Engineer: The target is a plastocyanin/azurin family copper-binding protein from Aliamphritea, possibly a single domain of it.

Target sequence: MKISLMLVVVMGLAGVNSFAQEYEIGQKNKEFTVKELTVRVGDKMTFTNQDPFFHNIYSLSESQSFDLGSYPKGNQRSVVAEKPGTLTVECAIHPNMQMTIHVEE

Starting nanobody: QVQLVESGGGLVQPGRSLRLSCAASGYTLSDKYVAWYRQAPGKQRELVASIFKAPIINYADSVKGRFTISRDNGKNTVYLQMNSLKPEDTAVYYCNVGDDDYWGQGTQVTVSS

Analyst: Nothing here is measured; all structures and effects on binding are computed predictions.

Engineer: Numbering sequentially along each chain, the first candidate is S50R in the binder's CDR2, where serine grazes target D67. Is it predicted to enhance binding?

Analyst: No, it sharply reduces predicted binding, and no reliable pose emerges. Arginine could pair with an aspartate, but probably lacks room here.

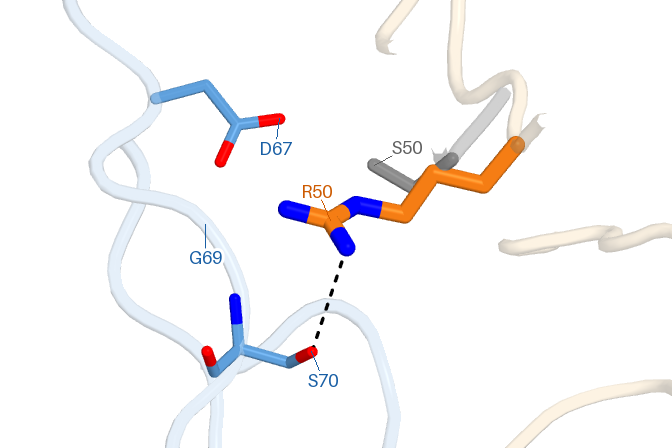
S50R near target D67, G69 and S70, with the old side chain gray, the new one orange and target residues blue. The close-ups each come from a single predicted structure, whose polar contacts are dashed; the text follows the consensus of the predictions, so the two can differ.

Engineer: Binder D100, in CDR3, forms a salt bridge with target K30. Does D100H leave predicted binding intact?

Analyst: Yes, essentially untouched. Histidine makes no lasting contact, and nearby contacts reshuffle, so this bridge seems dispensable. The starting design stays.

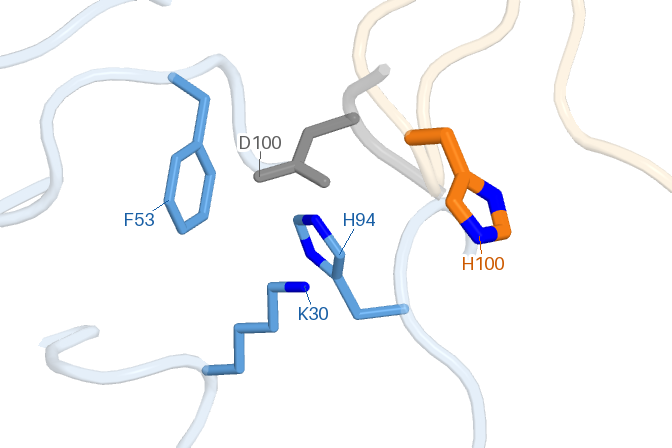
D100H with target K30, F53 and H94.

Engineer: Binder Y33, in CDR1, rests against target N56, S70, A92 and I93 and hydrogen-bonds to S70. Is the predicted effect of Y33L positive, negative or null?

Analyst: Strongly negative, with no dependable pose. Leucine is hydrophobic but lacks the flat ring and hydroxyl that probably suit this partly polar patch.

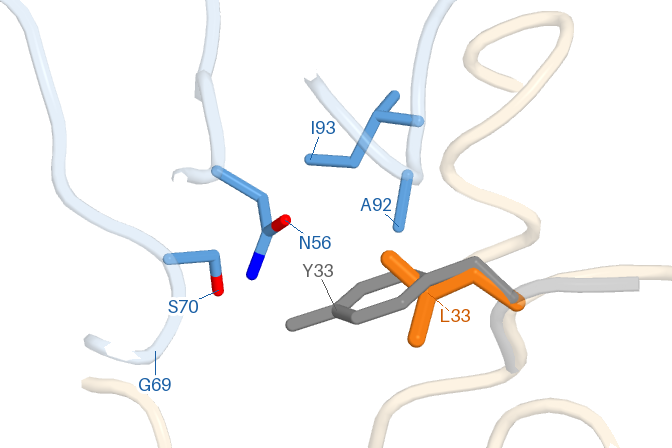
Y33L laid onto the earlier pose, with target N56, S70, A92 and I93.

Engineer: Would Y33R, replacing that same tyrosine, hurt the modelled grip?

Analyst: Yes, it is expected to weaken it greatly, and the binder's placement becomes uncertain. Arginine offers reach and hydrogen bonds, but a flexible, charged chain likely fits poorly against target A92 and I93.

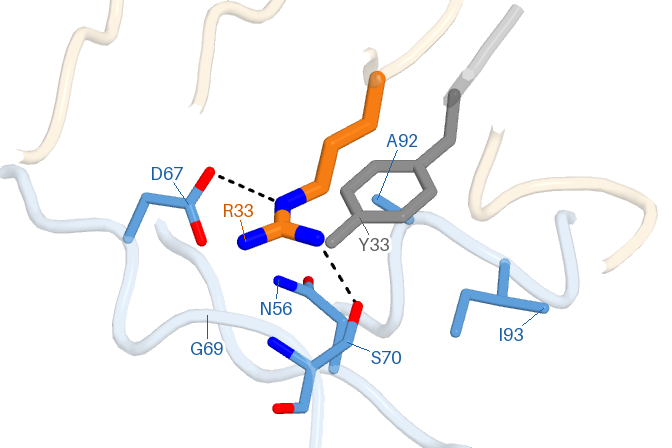
Y33R with target N56, D67, S70, A92 and I93.

Engineer: Binder N58, in CDR2, touches target D67 and hydrogen-bonds to its backbone. Would ordering N58H give me a better binder?

Analyst: Yes, a better one by prediction, and it becomes the running best. Histidine keeps the backbone bond and lies against target L68 and G69, while binder L47 picks up target S70 and binder I56 picks up target Y58. The ring plausibly covers more of this strand while preserving the polar link.

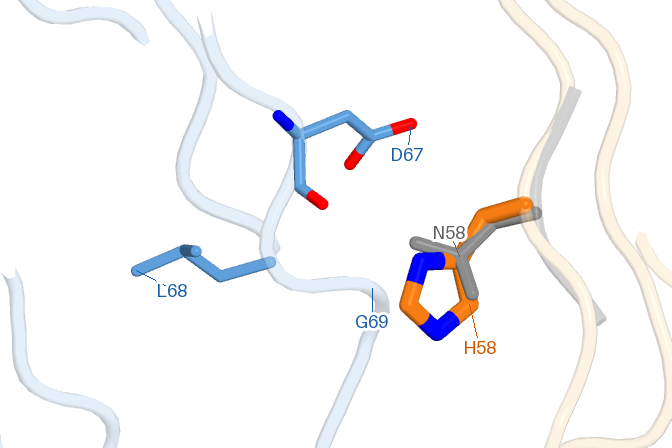
N58H with target D67, L68 and G69.

Engineer: Binder F52, also in CDR2, sits against target Y58 and A92. Should F52Y enhance binding?

Analyst: No, it reduces predicted binding. Tyrosine keeps both partners, but binder Y33 loses its hydrogen bond to target S70, and binder H58 loses target L68. The added hydroxyl may nudge the interface out of alignment.

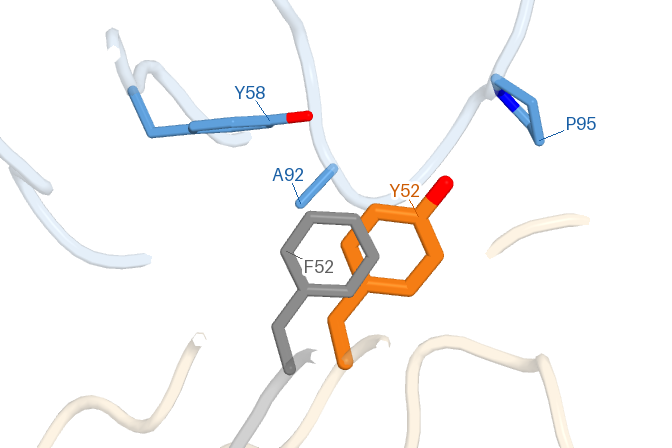
F52Y with target Y58, A92 and P95.

Engineer: In the running best, binder D100 has no stable target contact. Does D100L leave predicted binding intact?

Analyst: Yes, about the same. Leucine finds no partner either, suggesting this position contributes little. Aspartate stays.

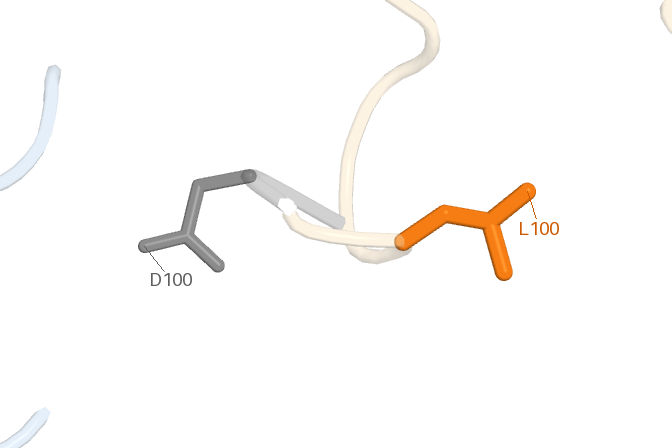
D100L with the old binder laid onto the new pose and no target residue close enough to draw.

Engineer: Binder S50 now has no consistent contact either. Is the predicted effect of S50T positive, negative or null?

Analyst: Heavily negative, with no trustworthy pose. Threonine adds just a methyl group, so space near the backbone may be tight. A residue without contacts isn't necessarily free to change.

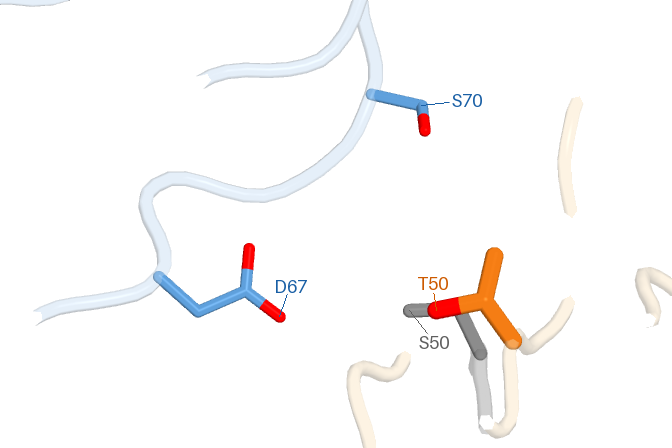
S50T with target D67 and S70.

Engineer: Binder I56, in CDR2, nestles against target Y58, L60 and D67. Would I56V hurt the grip?

Analyst: Yes, predicted binding weakens. Valine touches the same residues, so the contacts don't explain it, though a shorter chain may fill this largely hydrophobic spot less well.

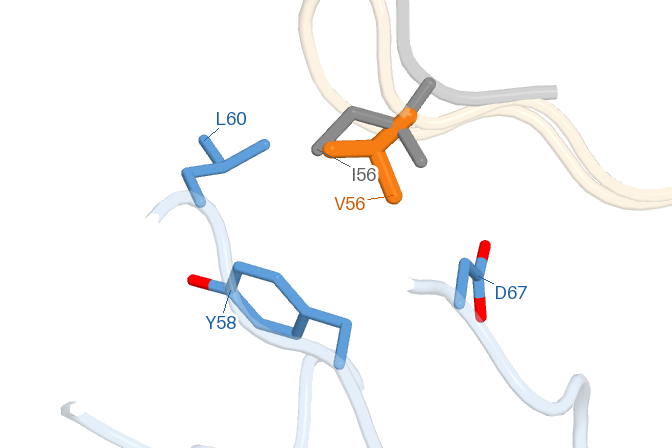
I56V with target Y58, L60 and D67.

Engineer: Back to binder Y33, on its patch around target S70. Would ordering Y33H give me a better binder?

Analyst: No, a far worse one by prediction. Histidine hydrogen-bonds to target D67 and touches A92, but the pose shifts. Binder Y37 loses target F54 and S70, and binder L47 loses target G69. A smaller ring apparently can't anchor the original arrangement.

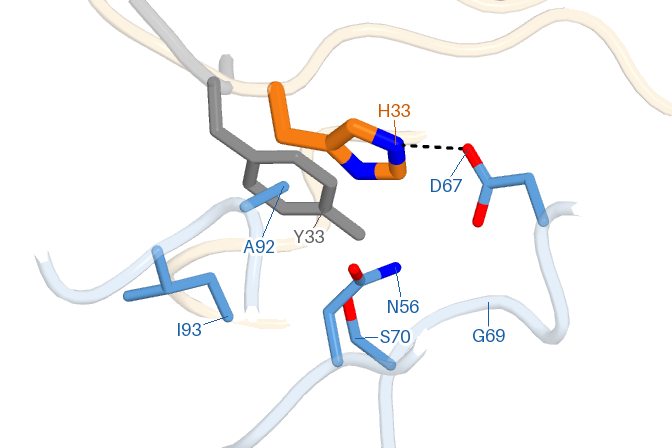
Y33H with target N56, D67, S70, A92 and I93.

Engineer: Binder D31, in CDR1, makes no lasting target contact. Is D31S expected to enhance binding?

Analyst: No, predicted binding is about unaltered. Serine makes no lasting contact either, and binder I56 slips off target Y58 at no evident cost. The change isn't kept.

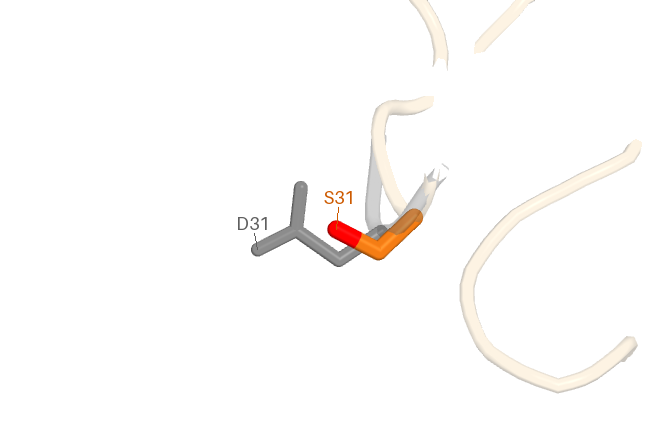
D31S, with no target residue close enough to draw.

Engineer: Binder G98, in CDR3, just brushes target I93. Does G98P leave binding intact?

Analyst: No, it severely impairs predicted binding. Proline does press against target I93, and binder Y33 gains a hydrogen bond to the target's S70 backbone, but binder D99 loses its salt bridge with target K30. Proline's bulk or rigidity may distort the loop.

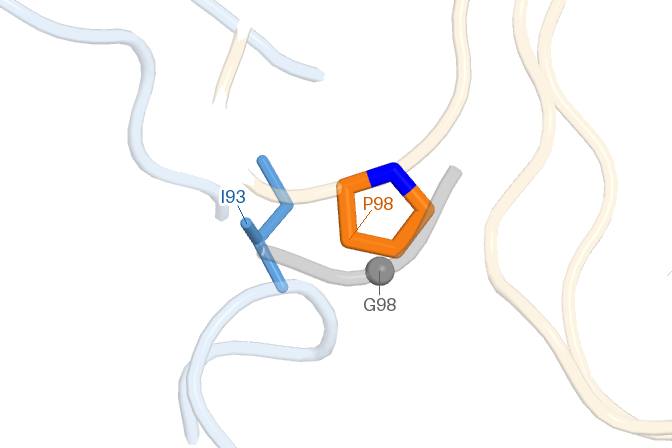
G98P with target I93.

Engineer: Y33I replaces the binder tyrosine that spans target N56, S70, A92 and I93. Is the predicted effect positive, negative or null?

Analyst: Very negative, and no convincing pose forms. Together with leucine, arginine and histidine, this suggests the site needs tyrosine's combination of ring, reach and hydroxyl.

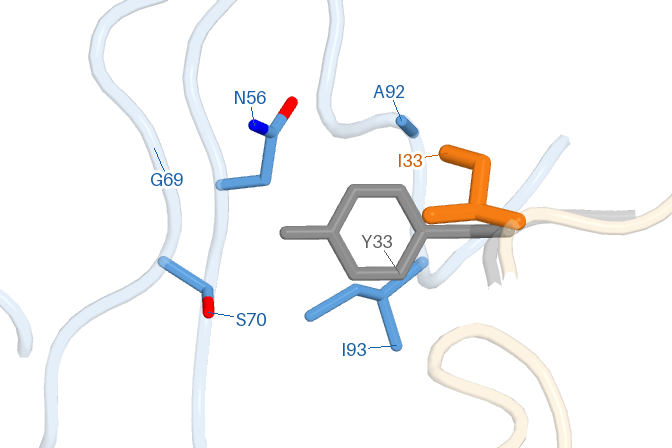
Y33I laid onto the earlier pose, with target N56, S70, A92 and I93.

Engineer: Would G98R, at the binder glycine skimming target I93, hurt the grip?

Analyst: Yes, it is predicted to weaken it drastically, leaving no reliable pose. Since proline also fares badly, this position probably needs glycine's small size or backbone freedom.

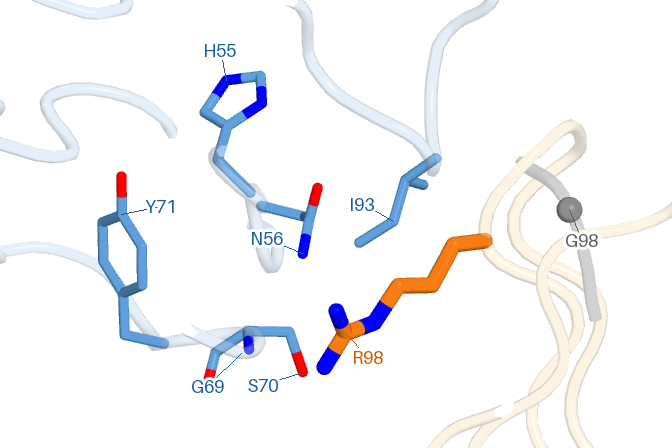
G98R laid onto the earlier pose, with target H55, N56, S70, Y71 and I93.

Engineer: Binder I56 still meets target Y58, L60 and D67. Would ordering I56L give me a better binder?

Analyst: Yes, it is predicted to be better, and joins N58H in the running best. Leucine touches target Y58 and L60, though not D67 here. Given valine's result, bulk farther from the backbone may suit that hydrophobic pair.

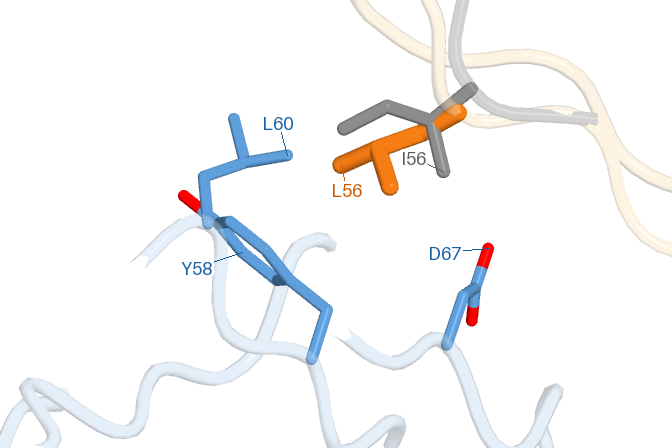
I56L with target Y58, L60 and D67.

Engineer: Binder K32, in CDR1, has no persistent target contact. Should K32Y enhance binding?

Analyst: Yes, it enhances predicted binding and is carried forward. Tyrosine has no persistent contact either, but binder Q44 now meets target P72, and binder H58 adds a hydrogen bond to the target's G69 backbone. The benefit looks indirect, perhaps from steadying the loop beside binder Y33.

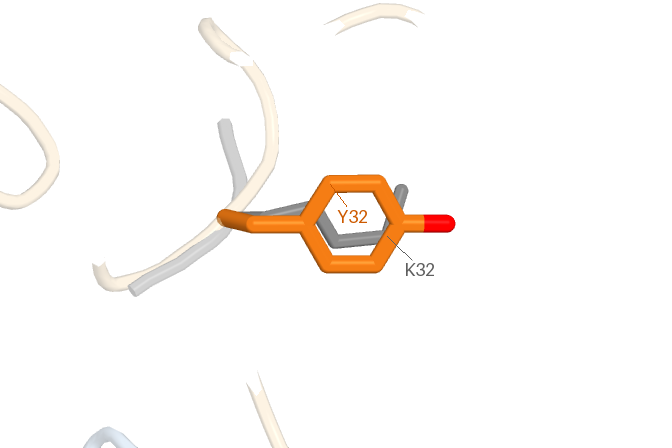
K32Y, with no target residue close enough to draw.

Engineer: Binder S50 lightly touches target D67 in this design. Does S50N leave binding intact?

Analyst: No, it impairs predicted binding. Asparagine hydrogen-bonds to target D67, and binder K53 reaches target L60. However, packing is lost between binder Y33 and target S70, binder Q44 and target P72, and binder H58 and target D67. As with arginine and threonine, outgrowing serine probably crowds the neighbors.

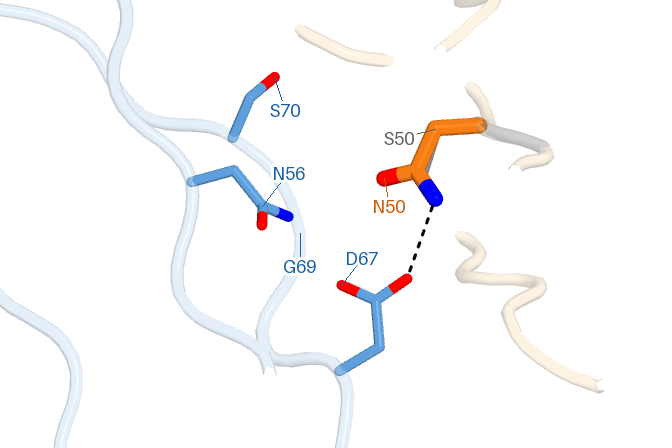
S50N with target N56, D67, G69 and S70.

Engineer: Which design comes out best overall?

Analyst: K32Y/I56L/N58H, predicted to bind far better than the start, with a confidently modelled interface.

Final sequence: QVQLVESGGGLVQPGRSLRLSCAASGYTLSDYYVAWYRQAPGKQRELVASIFKAPLIHYADSVKGRFTISRDNGKNTVYLQMNSLKPEDTAVYYCNVGDDDYWGQGTQVTVSS

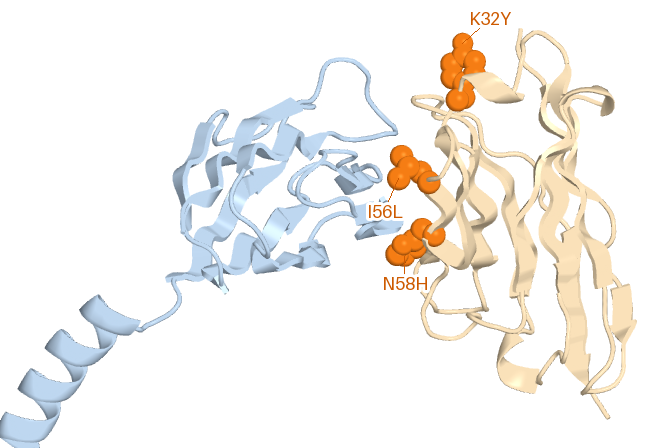
The final complex, with the target pale blue, the binder pale orange and the changed side chains as orange spheres.

Engineer: What does this target want from a binder?

Analyst: The predictions favor tyrosine at binder position 33, covering target N56, S70, A92 and I93, and histidine at 58, hydrogen-bonding to the target backbone at D67 and G69. They prefer phenylalanine at binder 52 against target Y58 and A92, and leucine at 56 against target Y58 and L60. Tyrosine at binder 32 seems to help indirectly.

Binder Y37, R45 and W103 surround target F54, binder L47 lies on target G69 and S70, and binder D99 engages target K30 and H94, though no candidate changes these. Binder positions 31 and 100 tolerate the changes tried.

The predictions argue against enlarging binder S50 or G98, replacing Y33, adding a hydroxyl at 52 or shortening 56, even when the change brings a new contact.